# Side-chain swaps in a nanobody designed against a cupin domain protein

The target is a cupin domain-containing protein from Verrucomicrobiota, and the sequence used may cover a single domain.

Target sequence: MSDSIKRFMQAADVKKEQDPWATVEWLSNKELVGAEELLMVRATIAAGRSHPFHTHPTREEIIYVVSGQAEQWVEDEYRILKAGEMVLVPQGDVHGTYNPFDEDVTFLAILSPLDGSEPNIVDVSEQEPWKSLREKQNRPPVE

Starting nanobody (VHH) sequence: QVQLQESGGGLVQPGGSLRLSCAASGTFTNSNIMGWYRQAPGKERELVASIDSGGRKDYAESVEGRFTISRDNVKNTLYLQMNSLKPEDTAMYYCRDFSNLSWGQGTQVTVSS

Predicted complex (target, then binder):
């Protein structure tokens, strides 16, 4: 019987996971809080690292910077987002989060819908134009 | 929906070798980022190795030089070759497809003299 639905995430409830591109803390999904529509992750990308160009075919995403700075791309445009700033990534748009700066960046990623199709992430960072896009716009290399 | 099934775990003596396999059902392409995690009793799950869409491999410091991640895109299978095994490698090992929000069920590796 699983009728005890958790609605709150407090600091002691949060578990860190190491993804290849970031330290990740899940805050909302079905298992943790009984979410029906919203996924939420707090992610930290270390200085000099990135989550390279990819897409969510069936999900839109908000990326909201909590601390530090992100070189945030959507399609062929970018902005430097600082604490308190955000972007909406429309469903299917190619995007990437790069940290060419001297400090970690922490941001919230909020995605919907919960029941999106397979795959959730399609990495396109090795395909043109995305492979060369940052270099052509004179952005520093980031891992 | 992609399903992941790990295999190849077992009991092995220190210094021994094992090769883990992770078979994916459903959609699985070269562009998937894949990884292996492990979780020892009472510890948090940790990333052991990953391979990205360009074939670049990353390893946890504790396993570098001993473990090798690879994949066979024809068979939709991810591998972890584990050499020079130590008691501290004892854990449940999980395959992860970062393109999808799911985990495998795990395969137990026990290194014991």
């Amino acid at each position: 019987m699983s009728d005890s639905i958790k609605r709150f995430m407090q600091a002691a409830d949060v578990k860190k996971e190491q993804d290849p591109w970031a330290t990740v803390e899940w805050l909302s999904n079905k298992e943790l809080v009984g979410a029906e529509e919203l996924l939420m992750v707090r992610a930290t990308i270390a200085a000099g690292r990135s989550h390279p160009f990819h897409t969510h075919p069936t999900r839109e995403e908000i990326i909201y910077v909590v601390s530090g700075q992100a070189e945030q791309w959507v399609e062929d445009e970018y902005r430097i987002l600082k604490a308190g700033e955000m972007v909406l990534v429309p469903q299917g748009d190619v995007h990437g989060t790069y940290n060419p700066f001297d400090e970690d960046v922490t941001f919230l990623a909020i995605l919907s819908p919960l029941d999106g199709s397979e795959p959730n992430i399609v990495d396109v960072s090795e395909q043109e134009p995305w492979k060369s896009l940052r270099e052509k716009q004179n952005r520093p290399p980031v891992e | 929906q992609v399903q992941l099934q790990e295999s190849g775990g077992g009991l092995v003596q220190p210094g021994g070798s094992l090769r883990l396999s992770c078979a994916a059902s459903g959609t699985f392409t070269n562009s998937n980022i894949m990884g292996w995690y492990r979780q020892a009793p009472g510890k948090e799950r940790e990333l052991v190795a990953s391979i990205d869409s360009g074939g670049r491999k990353d390893y946890a410091e504790s396993v570098e030089g001993r473990f090798t991640i690879s994949r066979d895109n024809v068979k939709n299978t991810l591998y972890l070759q584990m050499n020079s095994l130590k008691p501290e490698d004892t854990a449940m090992y999980y395959c992860r497809d970062f393109s999808n929000l799911s985990w495998g069920q795990g395969t137990q590796v026990t290194v014991s003299s």

The site centres on target E17 to W21, where a strand runs into a loop, and on the target loop around P119 to D123. Both stretches mix acidic and nonpolar side chains. Numbering is sequential along each chain and follows no antibody scheme.

All structures and outcomes here come from computation, not from experiment. Each design is compared with the parent sequence, meaning the best one up to that point.

## 1. I33L, G54A and S99N

If you make I33L, G54A and S99N in this binder, predicted binding falls sharply. In the parent sequence, I33 in CDR1 rests against target D123, G54 in CDR2 grazes target E126, and S99 in CDR3 hydrogen-bonds to the backbone of target N120 and I121. The variant has no reliable placement, and the swaps cannot be judged separately.

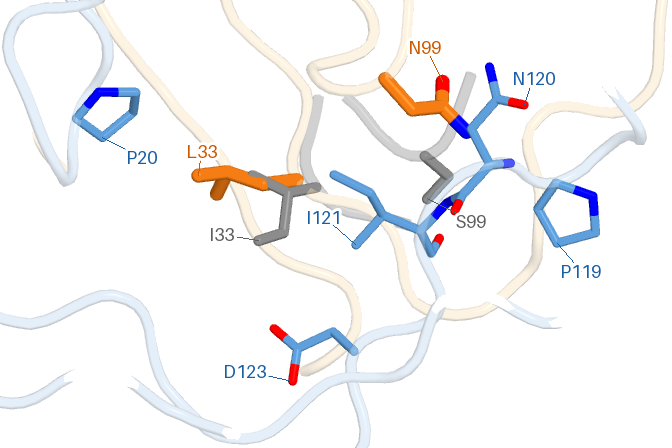
Binder swaps S99N and I33L, with old side chains in gray and new ones in orange, beside target P20, P119, N120, I121 and D123 in blue. The close-ups each come from a single predicted structure, whose polar contacts are dashed; the text goes by what most predictions agree on, which may be fewer bonds.

## 2. R96S

R96S on the binder sends predicted binding far below that of the parent sequence. R96 in CDR3 forms salt bridges with target E17 and D19, whereas the serine variant yields no dependable complex. Serine is short and neutral, so the loss of charge pairing is the probable cause.

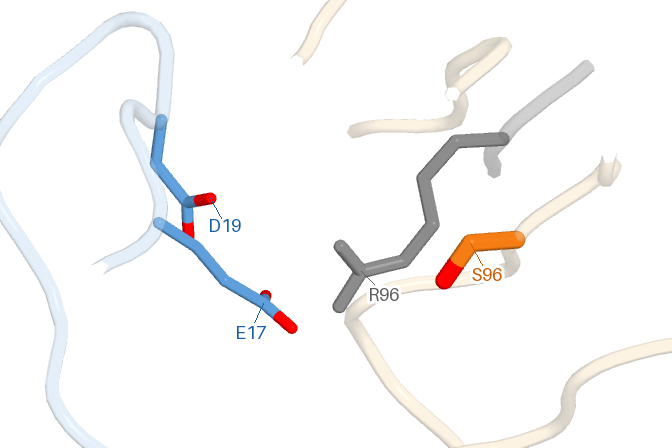
Binder swap R96S with target E17 and D19.

## 3. D58Y

D58Y is predicted to give a poorer binder than the parent sequence. This CDR2 position trades a marginal contact with target R49 for an equally faint one with target Q18. Elsewhere, binder S53 lets go of target D123 and binder F98 leaves target D19, suggesting that the bulky ring shifts the fit.

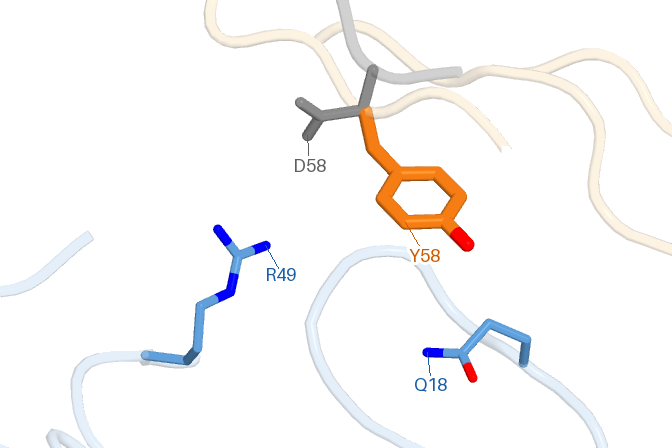
Binder swap D58Y with target Q18 and R49.

## 4. S31L, S99H and N100P

Against the parent sequence, S31L with S99H and N100P is modelled as much weaker. Beforehand, binder S31 skims target V122 and D123, S99 bonds to the target backbone, and N100 lies against target P119. Afterwards no clear binding mode emerges. Proline may distort CDR3, but its effect is not isolated.

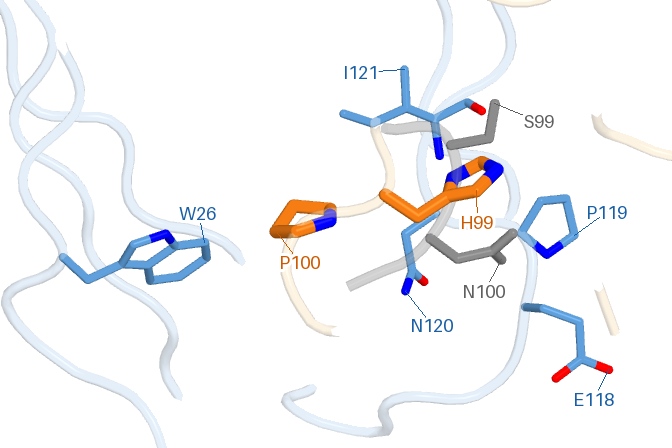
Binder swaps S99H and N100P with target W26 and E118 to I121.

## 5. D52N, F98W and N100F

If you make D52N, F98W and N100F, predicted binding goes up. Binder D52 has no lasting contact, while N52 hydrogen-bonds to target E126, plausibly because an amide escapes the repulsion between acids. Binder W98 keeps the phenylalanine's packing on target D19 and P20, extends to W21 and adds a hydrogen bond to D19. Binder F100 covers target E118 as well as P119.

Binder S31 and S53 also gain backbone bonds to target D123, although S99 loses its main-chain pairing with target I121. The credit belongs to the swaps as a set, and this design becomes the parent sequence.

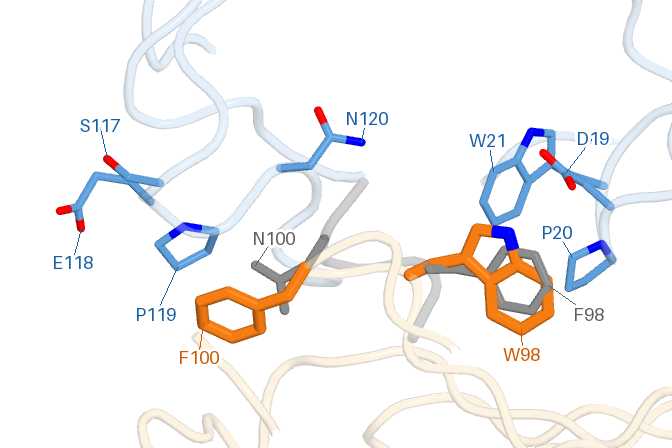
Binder swaps F98W and N100F with target D19 to W21 and S117 to N120.

## 6. S99Y

S99Y on the binder raises predicted binding over the parent sequence. The serine's hydrogen bond to the backbone of target I121 disappears, but the main-chain bond to target N120 stays, and the ring settles against target P119 and V122. Covering these nonpolar side chains probably outweighs the lost bond. Binder S31 now reaches target Q127 and binder W98 meets target I121, while binder F100 gives up target P119. The swap is carried forward.

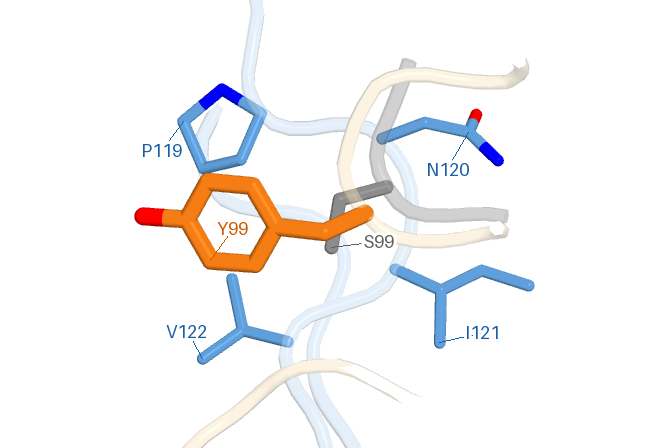
Binder swap S99Y with target P119, N120, I121 and V122.

## 7. I33Y, R56L and Y99R

I33Y, R56L and Y99R are expected to make a far poorer binder than the parent sequence. The swaps alter the packing of binder I33 on target W21 and D123, and of binder Y99 on target P119 and V122. Binder R56 touches target E143 but sits near the like charge of target R49. Any relief from removing that repulsion is hidden, since the variant cannot be placed with confidence.

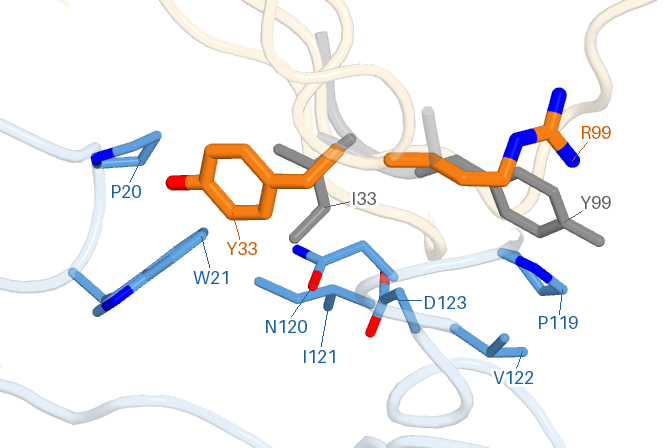
Binder swaps I33Y and Y99R laid onto the earlier design's pose, with target P20, W21 and P119 to D123.

## 8. G54H

Against the parent sequence, G54H is computed to be much weaker. Where glycine only brushes target E126, histidine packs against it and forms a hydrogen bond. However, binder N52 loses its own bond to that glutamate, and framework L47 parts from target P20. The new contacts seem to come at the expense of better ones.

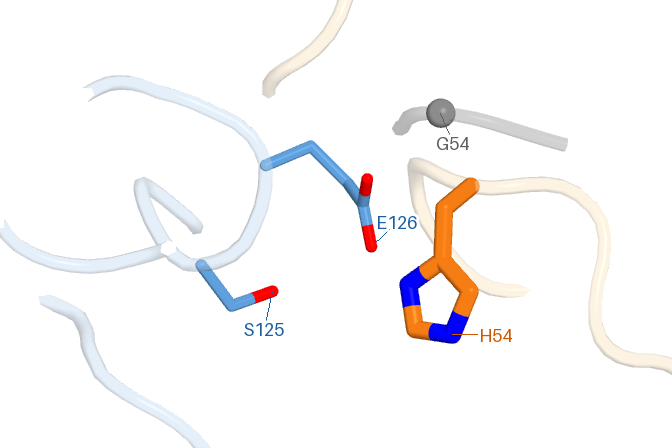
Binder swap G54H with target S125 and E126.

## 9. G54Y, D58W and R96N

If you make G54Y, D58W and R96N, predicted binding drops steeply. In the current parent sequence, binder D58 forms a salt bridge with target R49, and binder R96 pairs with target E17 and D19. This design removes those charges, adds bulk near target E126, and has no trustworthy pose. Design 2 suggests that losing the arginine could be enough.

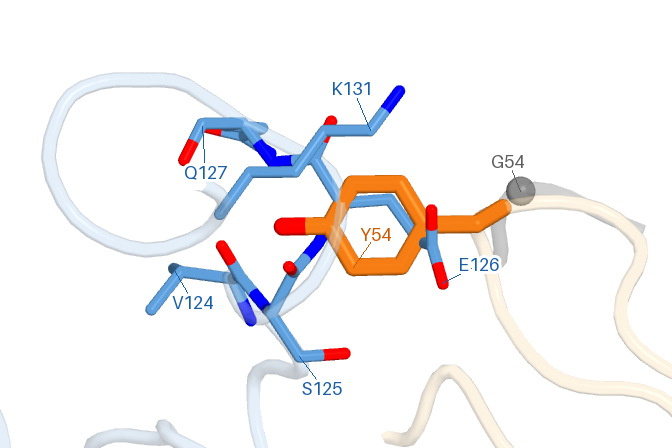
Binder swap G54Y laid onto the earlier design's pose, with target V124 to Q127 and K131.

## 10. S53P

S53P on the binder leaves predicted binding far below the parent sequence. S53 in CDR2 hydrogen-bonds to target D123 through both backbone and side chain. Proline has neither an amide hydrogen nor a hydroxyl, and merely rests there. Binder S31 also loses bonds to target D123 and Q127, so the disruption appears to spread into CDR1.

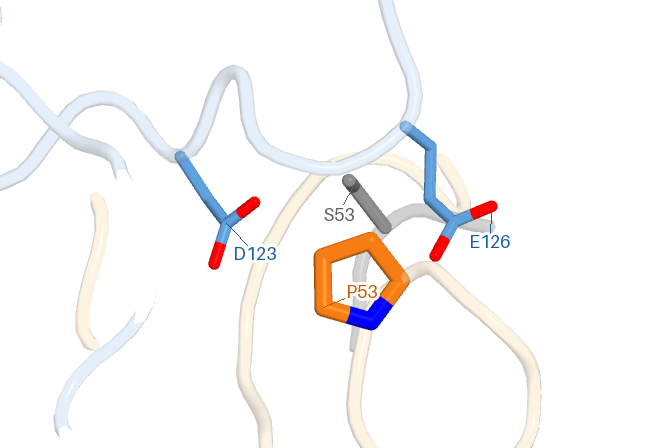
Binder swap S53P with target D123 and E126.

## 11. G54L

G54L is predicted to give a much poorer binder than the parent sequence. Leucine turns a glancing contact into packing on target S125 and E126, and binder N30 also engages that glutamate. Yet, as with histidine, binder N52 loses its bond to target E126 and binder L47 leaves target P20. A side chain here may tilt the nanobody or strain a turn that needs glycine.

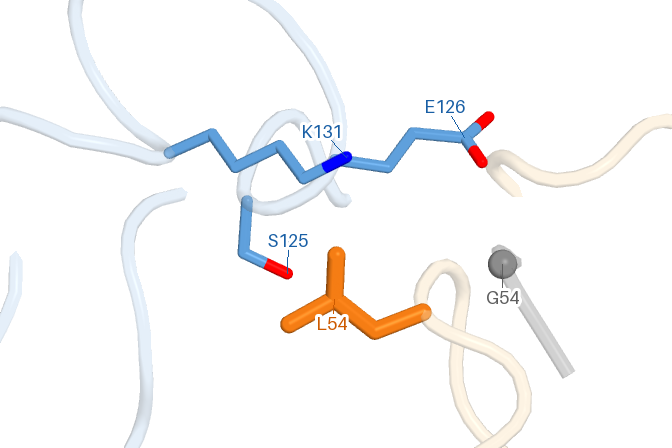
Binder swap G54L with target S125, E126 and K131.

## 12. S50G, R96N and F100L

Against the parent sequence, S50G with R96N and F100L is modelled as far weaker. Beforehand, binder S50 lies on target P20, binder R96 pairs with target E17 and D19, and binder F100 covers target E118. No convincing complex is found afterwards. The missing positive charge is again a suspect, though the other swaps may contribute.

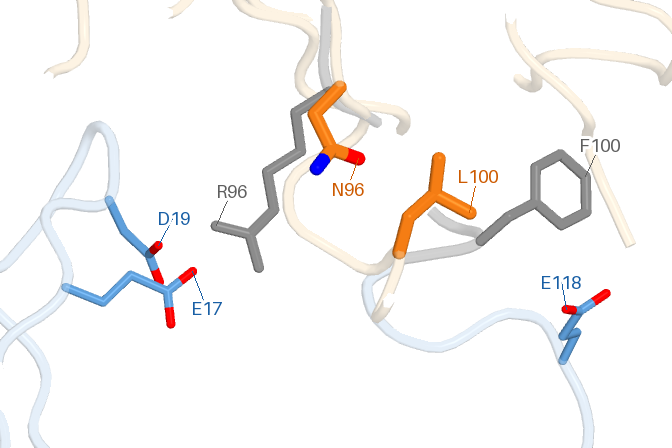
Binder swaps R96N and F100L laid onto the earlier design's pose, with target E17, D19 and E118.

## 13. S53H

If you make S53H, predicted binding goes down. Histidine holds no consistent contact in place of the serine's packing and hydrogen bonds with target D123. The penalty is milder than with proline, perhaps because binder S31 keeps its bonds and now also packs against that aspartate.

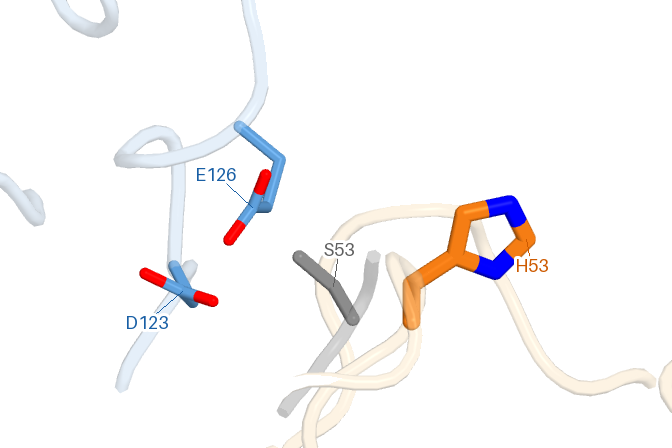
Binder swap S53H with target D123 and E126.

## 14. S31Q

S31Q on the binder leaves predicted binding about level with the parent sequence. Glutamine keeps the packing on target V122 and the main-chain pairing with target D123, but drops the serine's side-chain bonds to the target at D123 and Q127. Those bonds therefore seem to add little. The swap is not retained.

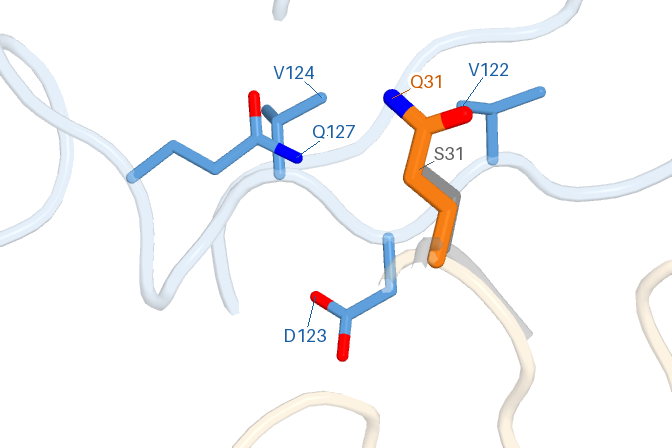
Binder swap S31Q with target V122, D123, V124 and Q127.

## 15. S31F, D58K and W98Y

S31F, D58K and W98Y are expected to make a far poorer binder than the parent sequence. Phenylalanine adds bulk where binder S31 meets target V122 and D123, lysine reverses the charge facing target R49, and tyrosine shrinks the ring lying on target D19 to W21 and I121. Each could hurt, but the variant's placement is too uncertain to say which does.

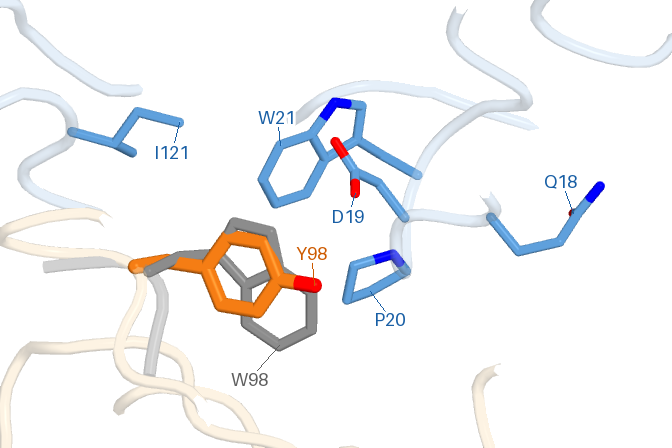
Binder swap W98Y with target Q18 to W21 and I121.

## 16. W98M

Against the parent sequence, W98M is computed to be much weaker. Methionine still touches target D19, P20 and W21 but misses I121. Binder S31, L47 and F100 also lose contacts with target Q127, P20 and E118, respectively. A flexible chain probably cannot brace both stretches of the site as the broad indole does.

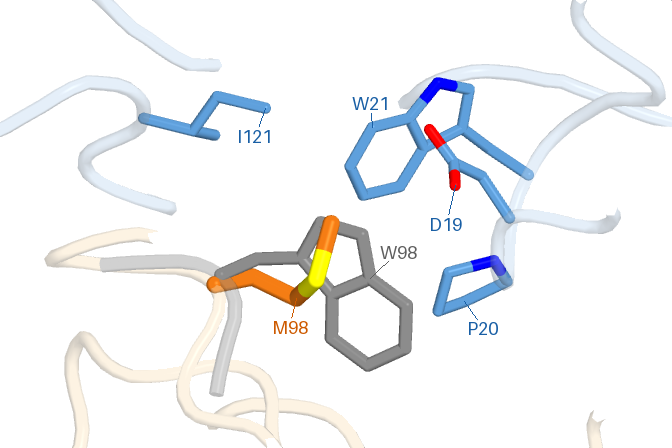
Binder swap W98M with target D19, P20, W21 and I121.

## 17. W98V

If you make W98V, predicted binding falls sharply. The tryptophan spans target D19, P20, W21 and I121, whereas the valine variant finds no reliable fit. A short, branched side chain is presumably unable to fill that space.

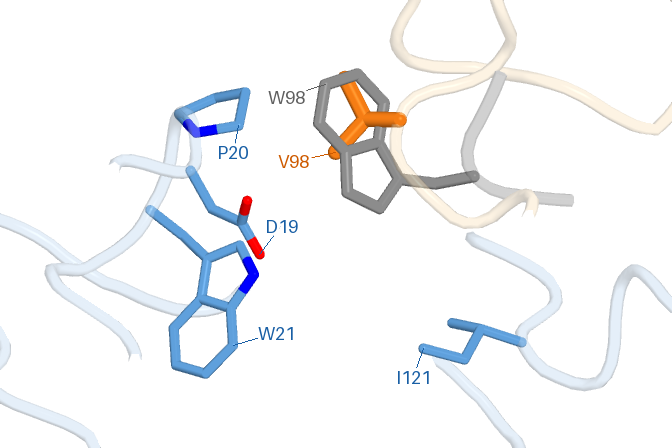
Binder swap W98V with target D19, P20, W21 and I121.

## The best design and what the predictions favor

Design 6, carrying D52N, F98W, S99Y and N100F, is the best overall. It is predicted to bind far better than the start, with moderate confidence in the modelled interface.

Final sequence: QVQLQESGGGLVQPGGSLRLSCAASGTFTNSNIMGWYRQAPGKERELVASINSGGRKDYAESVEGRFTISRDNVKNTLYLQMNSLKPEDTAMYYCRDWYFLSWGQGTQVTVSS

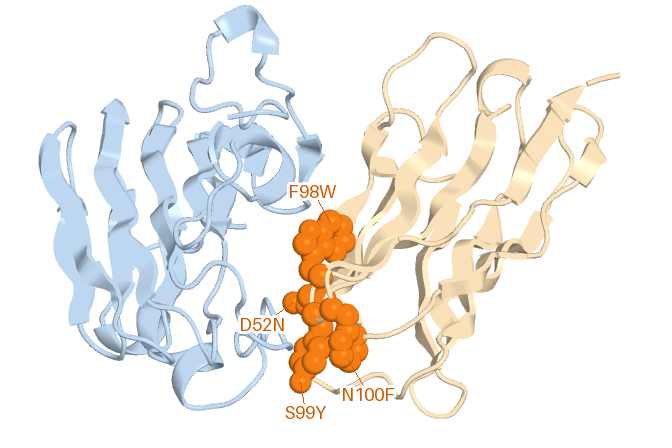
The final complex, with the target in pale blue, the binder in pale orange and the side chains that differ from the start as orange spheres.

The predictions favor a CDR3 that combines positive charge with broad aromatic surfaces. Binder R96 pairs with target E17 and D19, binder W98 bridges target D19 to W21 and I121, and binder Y99 covers target P119 and V122. Binder F100 and N52 accompany a gain, though neither is tested alone.

Near target D123 and E126, the predictions favor small CDR2 residues: a hydrogen-bonding serine at binder position 53 and glycine at 54. Aspartate is preferred at binder position 58, opposite target R49, while binder position 31 accepts serine or glutamine. The changes to avoid are removing the charge at 96, trading the indole at 98 for an aliphatic side chain, and placing proline at 53 or bulk at 53 or 54, even when that bulk makes new contacts.